# Fitting three helices to a DUF1579 surface

How does a small protein grip a surface where greasy side chains sit among charges and exposed backbone? Covering the greasy parts displaces water, which is usually favorable, but any polar group buried along the way needs a new partner. That is the problem posed by this site on a DUF1579 domain-containing protein from a Gemmatimonadota bacterium.

The target: MSRRVEGQKPIRWMVSRVAMAFFVPLAAAGQETSPGFPVSSALQPEARQFDFWVGEWDVTLRVRQNDGSWADQHQAVAHVYPILNGKAVLELWSEDRIQGIKGFSVRSFDPQSDEWVLWLNWPQPNQAILGRLTGRFRHGRGEFFSEFPGQDGETVRARYTFSDVAPDRLRWDDAYSRDGGETWSHNWIMEFSRRAAVPSLTPGQADVPTFHDGTRCDAPEFRAYEFLEGRHSGQVEAGGQGAVTITGHRILDGCGLVTFAGTDGESASAWGFSHINWAAPLGQFELLTLTFQPGTPIRRFVTTDPDRLMFYEQPAPQSPADADSGLDRFRVEPLDGGGFLWVHETPSDGGWAPVWQARFPGA

The starting binder, with 74 residues and three helices: MSEYEEYMKYAEMFLKVIKEEEPDLDLSQLWFLLEHFTKAAPEDYPEGMSDEELEKAVRKQFPHLIKFLREHYK

Backbone model:
């Protein structure tokens, strides 16, 4: 039987007493603020394992060359944010130019698999398909893996590693093995040095760099979701009641956009997160979503419709093909006058029923 | 050439090969396959490949990616 059928369907975290429709219930999610950002007391201890990375970092990047030598160092900046009341950690990475964020990654701990799940669009801003890696921390070292076949059909295992973790520095590297982990060929080394702890995407925060100013993603498809940029106040029309704020930030030199839905649209205290991008190689838009409730997974949706952005859920990569029933959809639809609808729907009686809907009138 | 321009060149070549070798493949359902294209081992796709060199590399990897896809998604 499909795990999606038997387990908690994604619709239930969106429909149920999810705080999106109500204030964050005092009984359901105690707020902790000891590290300078909200952390829900409902989270498992493992959800704190990426807290060391929260902050702003100067990065020295080295890239291995085809001849086995290392290129001259590049300088980069990473801004790493706690989001969703401590459930997840978001990274925005850019080279040492102020004009753009070149990389995005988000991770949350999945208590069902007892692993962190990482999704990324990095370092290639128009990389449509977000890589998925899984792994864990052991003894202060984090290792995260993905596998794919190489040119001769051998299994290539990619490893991302966080190591040498200290309050003001750490190392990240990626490496690849073709022999089952016996030998590893490194690709990137990043040495992080802490610049500051400013973990909020709140508009008006000092020291938050411009999220984009580039023109590399200027095709019409990249503009299809730009109406989500900025702060938008709306009203819940289904699956709850009351006011909602969505704040959208363009990232990846304008190739992507992240949103935070909540009471005030702040990333740290948000109860909903999304990432939208145009996946040019695939000719489709992608929506990645995550909510604040412990144990809910990152979910991925796609569409080819730029006018309505009607995203259909894709099964997780590890799901059997015969287990893909009950998949949801999202509609993110611009309205005349500059507003939009945000609608989450589930299959029902040969059609679709709203599980959550909000209307955001134009400014 | 920027990293973005190199990525687009690789992606276009993969799409060309997919259309030629698997014309009925539904790309919208195969994000895992295309994810693996964009995560290919750096040693297999060095910078500065000619179009001919890139096509040869993609055609060498492609049957393995299709087999991997069918074993994990169909």

The structures here are computed, and every effect on binding comes from a prediction, with no experiment behind it. A script picks the swaps, and each mutant is compared with the incumbent, the best design so far. Swaps always refer to binder residues.

## Helix 2 and the central surface

What happens with E35H+A41F, both in helix 2? The mutant is predicted to weaken binding sharply. In the starting design, E35 rests against the target's L130 and A41 against its F148. The mutant has no reliable placement on the target, so its contacts are unknown. A phenyl ring may crowd a spot sized for alanine, but either swap could be responsible.

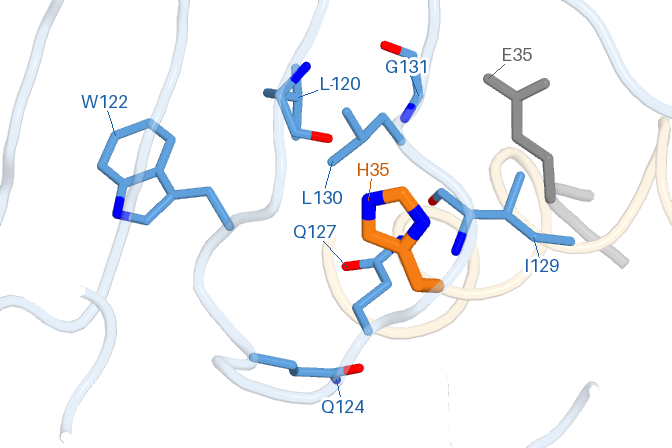
E35H is overlaid on the earlier pose, with the old side chain in gray, the new one in orange and target residues, including I129, L130 and G131, in blue. In every panel, a dashed line is a polar contact in that particular model; the text follows the consensus of the predictions, so the two can differ.

How does W31Y+P42A+H64Y fare? It ranks far lower. Before the swaps, W31 lies against the target's R300 and P42 against Y176 and N187, while H64 in helix 3 hydrogen-bonds to the backbone of Q151 and G153. Three separate patches change at once, and without a trustworthy pose the cause stays open.

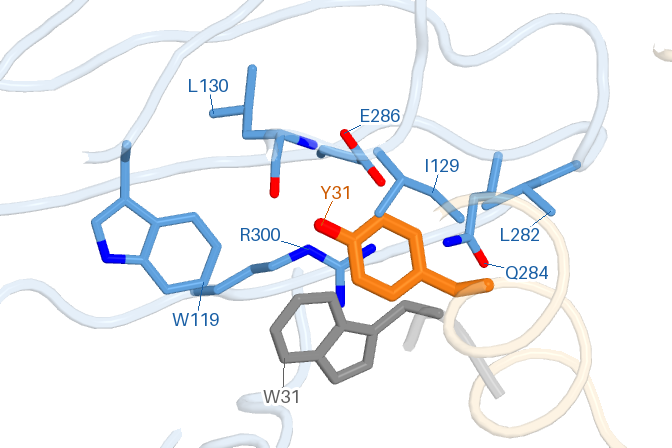
W31Y is overlaid on the earlier pose near target I129, L130, L282 and R300.

What about S28L+Q61K? This pair comes out far behind in the prediction, with no dependable pose. S28 only grazes the target's Q284 and Q314, whereas Q61 in helix 3 hydrogen-bonds to the backbone of P149. Leucine may suit its polar neighbors poorly, or lysine may not reproduce that bond.

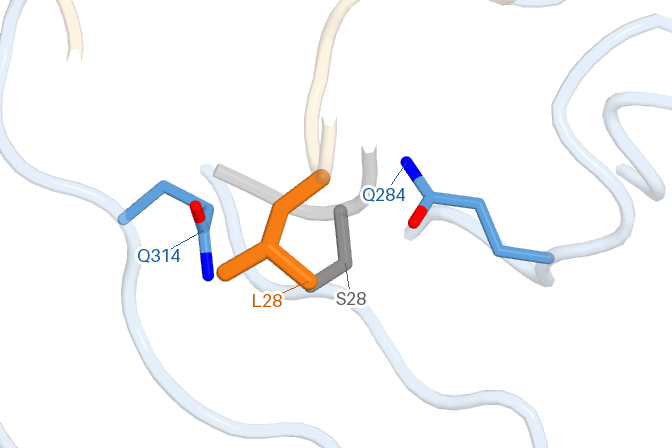
S28L is overlaid on the earlier pose beside target Q284 and Q314.

Where does W31I+T38Q land? It scores far below the incumbent, and its position on the target is unresolved. The swaps remove the flat ring that meets the target's R300 and lengthen a side chain that just brushes I129. Aromatic rings stack well with arginine and isoleucine cannot, a plausible cost, though T38Q may contribute.

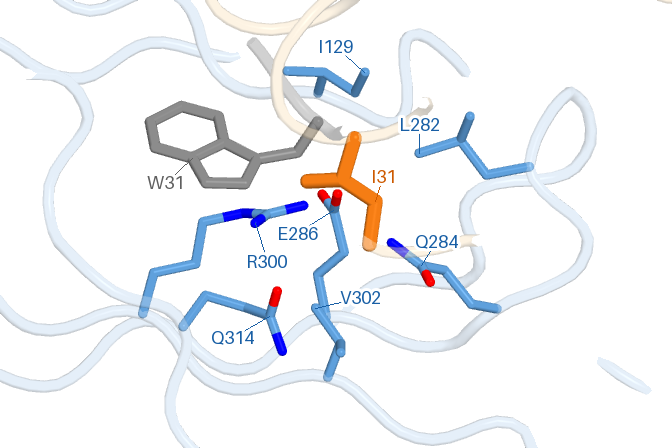
W31I is overlaid on the earlier pose among target I129, L282 and R300.

What does E3D+L27Q+W31Y do? It is predicted to strengthen binding and becomes the incumbent. L27 had no lasting contact, but Q27 hydrogen-bonds to the backbone of the target's L282 and lies against Q284. Y31 keeps tryptophan's contact with R300, adds I129, L282 and P317, and bonds to the L130 backbone. Position 3, in helix 1, stays marginal.

The pose also shifts, bringing the binder's K39 to the target's R132 backbone, S146 and F148. Pairing polar groups beside a hydrophobic patch probably helps, though no swap is isolated. W31Y also appeared in an earlier mutant that ranked far lower, so its companions evidently matter.

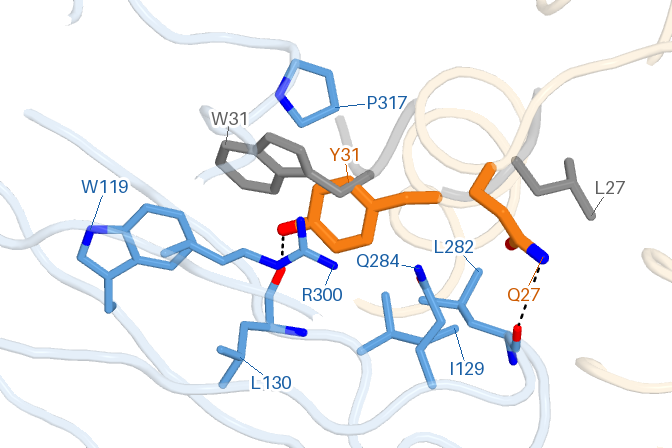
W31Y and L27Q are shown with target I129, L130, L282, Q284 and R300.

## Around the target's F148 and R300

How does E43L+Q61H compare? It ranks higher, and both swaps are carried forward. At the far end of helix 2, E43 gives up a salt bridge with the target's R178, and L43 settles against F148 and Y176, natural partners for leucine. H61 keeps glutamine's bond to the P149 backbone and adds one to that of G150.

The pose moves again: the binder's A40 now meets F148 while A41 lets go. The new packing and backbone bonding seem to outweigh the lost charge pair.

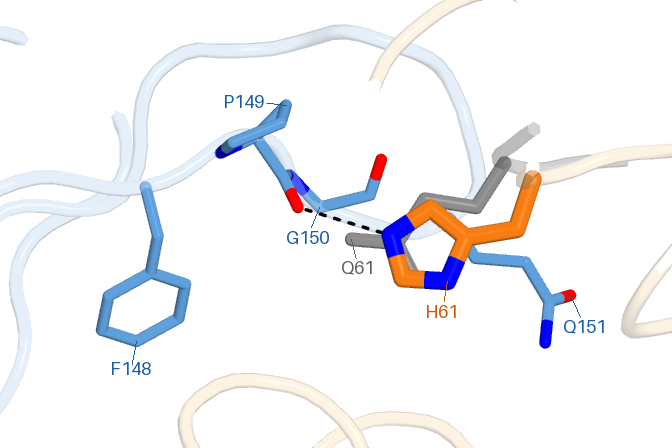
Q61H is shown beside target F148, P149, G150 and Q151.

What follows from S28E+H36R, both in helix 2? The predicted effect is positive, making this the new incumbent. S28, which by now hydrogen-bonds to the target's Q314, becomes a glutamate that still touches Q314 and forms a salt bridge with R300. R36 leans on F148 much as histidine did. The charge pair is the likeliest explanation, though the swaps are only tested together.

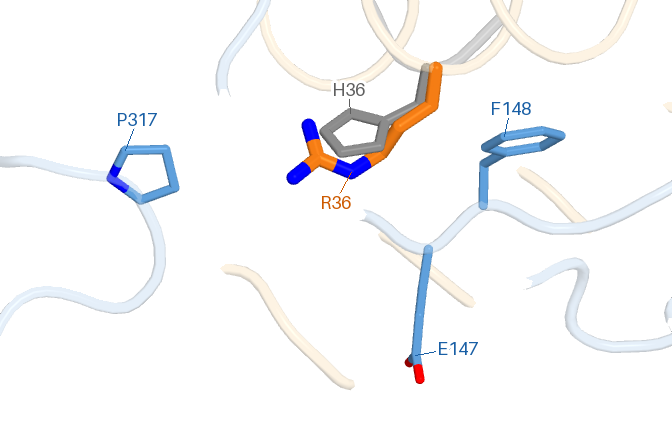
H36R is shown near target E147, F148 and P317.

## Helix 1 and the patch around P281 and L282

What is the effect of M8F+R36Q? The mutant comes out behind in the prediction. In helix 1, M8 had a backbone hydrogen bond with the target's Q127, whereas F8 presses against A128, A280 and P281. Q36 only skims the F148 that arginine covered. Elsewhere, the binder's E28 loses its salt bridge and Y31 its bond to the L130 backbone. The added packing apparently fails to repay these losses.

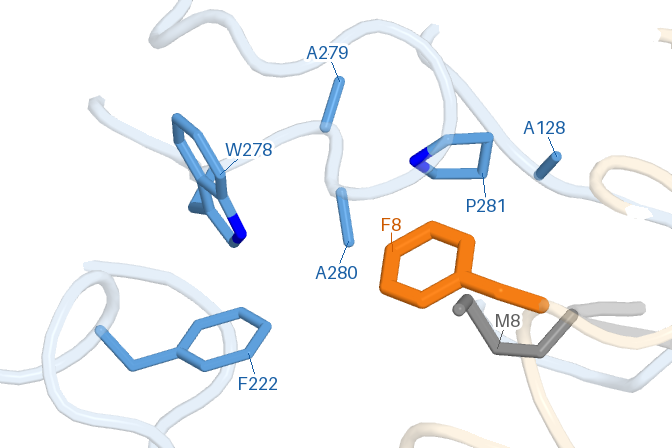
M8F is shown near target A128, A280 and P281, with the old binder overlaid on the new pose.

How does Y31H+A57L rank? It scores below the incumbent. H31 keeps the bond to the target's L130 backbone and still meets I129, L282 and R300, but no longer nestles against L130. Position 57, in helix 3, hardly reaches Q151 with either side chain, and the binder's K39 loses its bond to R132. A smaller, more polar ring may fill the site less well than tyrosine.

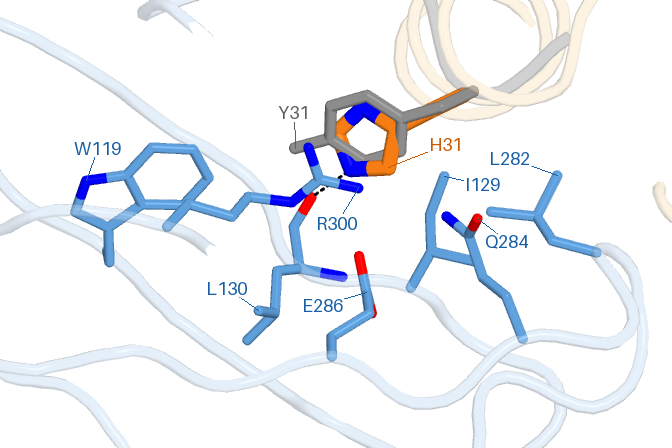
Y31H is shown among target I129, L130, L282 and R300.

And Y10R+L30K? This mutant is predicted to strengthen binding and takes over as incumbent. Position 10 in helix 1 has no persistent target contact before or after, and position 30 in helix 2 remains at the fringe of L282. The binder's Q27 gains a hydrogen bond to Q284, but the swapped residues' own contacts do not explain the result.

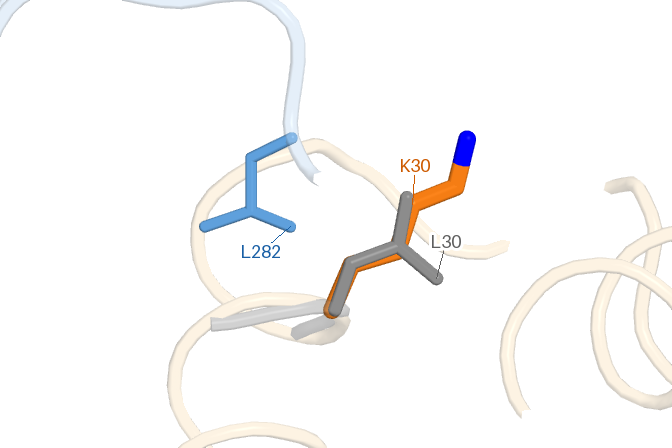
L30K is shown next to target L282.

## Polar contacts and the binder's C-terminal end

What comes of Q27F+K39D+H61N? The predicted effect is strongly negative, and no credible pose emerges. All three original residues hydrogen-bond to the target's backbone: Q27 at L282, K39 at R132, and H61 at P149 and G150. Phenylalanine's side chain cannot make such a bond, aspartate is short and reverses the charge, and asparagine has a different reach. Any of these could matter.

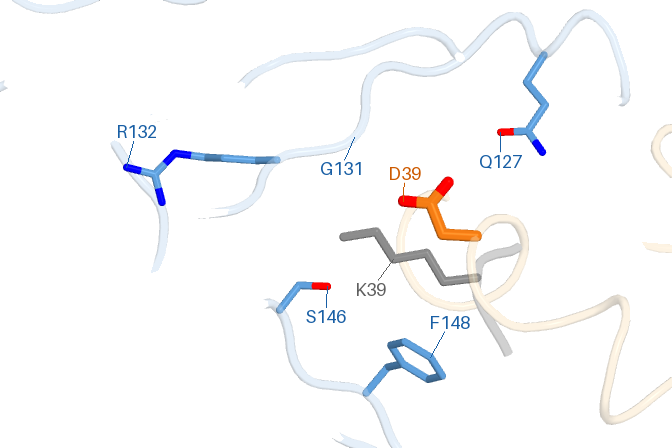
K39D is overlaid on the earlier pose near target R132, S146 and F148.

Where does Y4L+E28N fall? It ranks about level with the incumbent, which stays. In helix 1, position 4 trades contact with the target's R216 for Q127. N28 replaces the salt bridge to R300 with a hydrogen bond. A neutral polar partner may therefore serve R300 adequately, unless the two swaps offset each other.

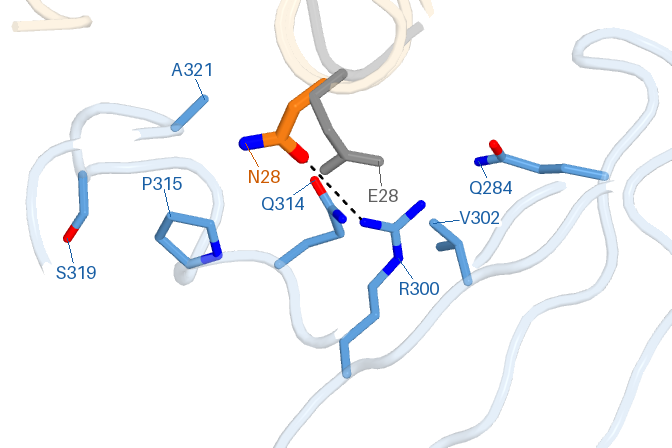
E28N is shown near target Q284, R300 and Q314.

How about K39E+D44T+K74I? It is predicted to weaken binding. E39 still reaches the target's S146 and F148 but loses the bond to the R132 backbone, plausibly because a carboxylate cannot donate a hydrogen bond as lysine does. T44 gives up aspartate's salt bridge with R178 and its bond to the Q151 backbone, though it also removes a negative charge near E154. The terminal residue 74 loses its faint touch on S319, and the binder's H61 slips off G150.

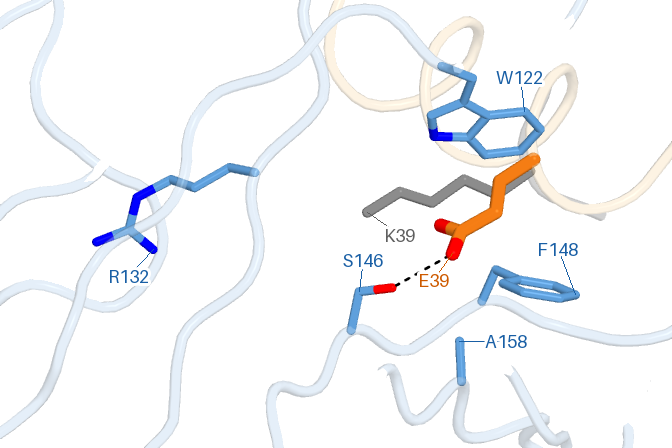
K39E is shown with target R132, S146 and F148.

What does the prediction make of F68V+K74L? The mutant falls far behind and cannot be placed with confidence. F68 in helix 3 spreads across the target's E147, F148 and P149, whereas K74 scarcely meets S319. Valine is smaller and less comfortable in a helix, so losing the ring is the more likely cause.

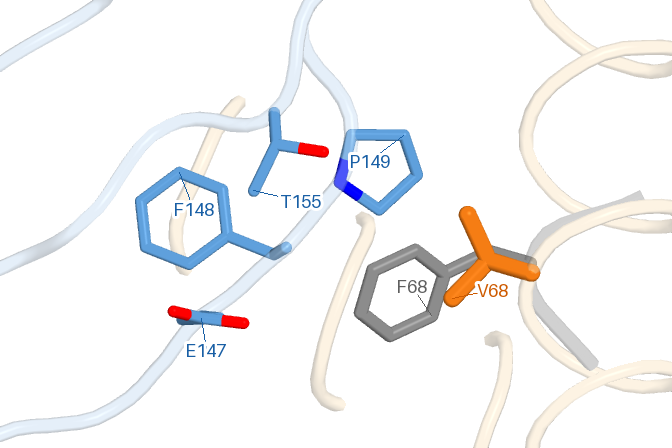
F68V is overlaid on the earlier pose beside target E147, F148 and P149.

What happens with K39I+K74I? It ranks lower than the incumbent. I39 retains contact with the target's F148, but its side chain cannot replace lysine's bonds to S146 and the R132 backbone. I74 stays peripheral, and the binder's H61 again loses its bond to G150. Lysine's amine seems to matter at 39, although every replacement there comes with other swaps.

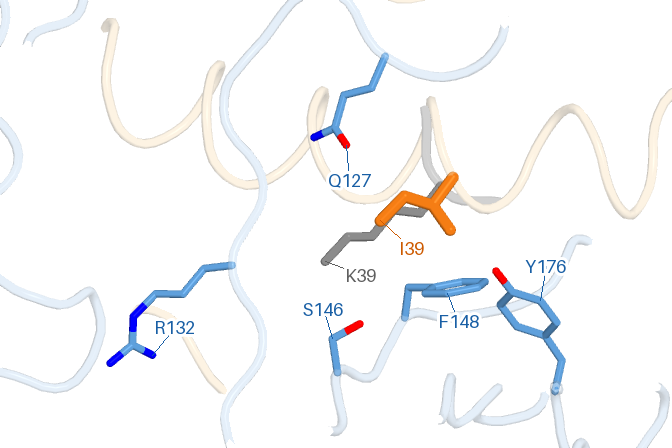
K39I is shown with target R132, S146 and F148.

## The whole interface

The best design carries E3D+Y10R+L27Q+S28E+L30K+W31Y+H36R+E43L+Q61H. It ranks far above the start, and its interface is predicted with confidence.

Its sequence: MSDYEEYMKRAEMFLKVIKEEEPDLDQEQKYFLLERFTKAAPLDYPEGMSDEELEKAVRKHFPHLIKFLREHYK

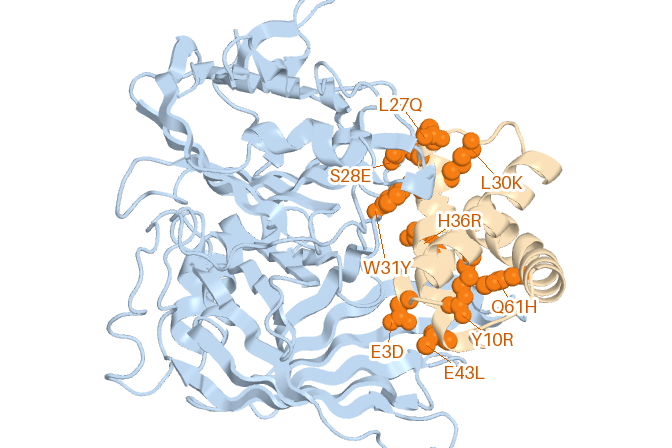
The final complex shows the target in pale blue, the binder in pale orange and side chains that differ from the start as orange spheres.

The predictions favor a binder that covers two hydrophobic patches and pairs up the polar groups around them. At the target's I129, P281 and L282, that means tyrosine at binder position 31, which also bonds to the L130 backbone, supported by L34 and by Y7, M8, A11 and L15 from helix 1. Around the target's F148 and P149, it means leucine at 43 and an aromatic ring at 68, with R36, A40 and L65 alongside.

For the polar groups, the favored design uses Q27, K39 and H61 to reach the target's backbone. Position 28 offers R300 a glutamate, or perhaps asparagine, while D44 pairs with R178 and K60 with D152.

Since swaps always come in groups, the warnings are inferences. The predictions argue against removing those backbone partners, shrinking the rings at 31 and 68, putting an acidic or purely greasy side chain at 39, and adding packing at the expense of established polar contacts.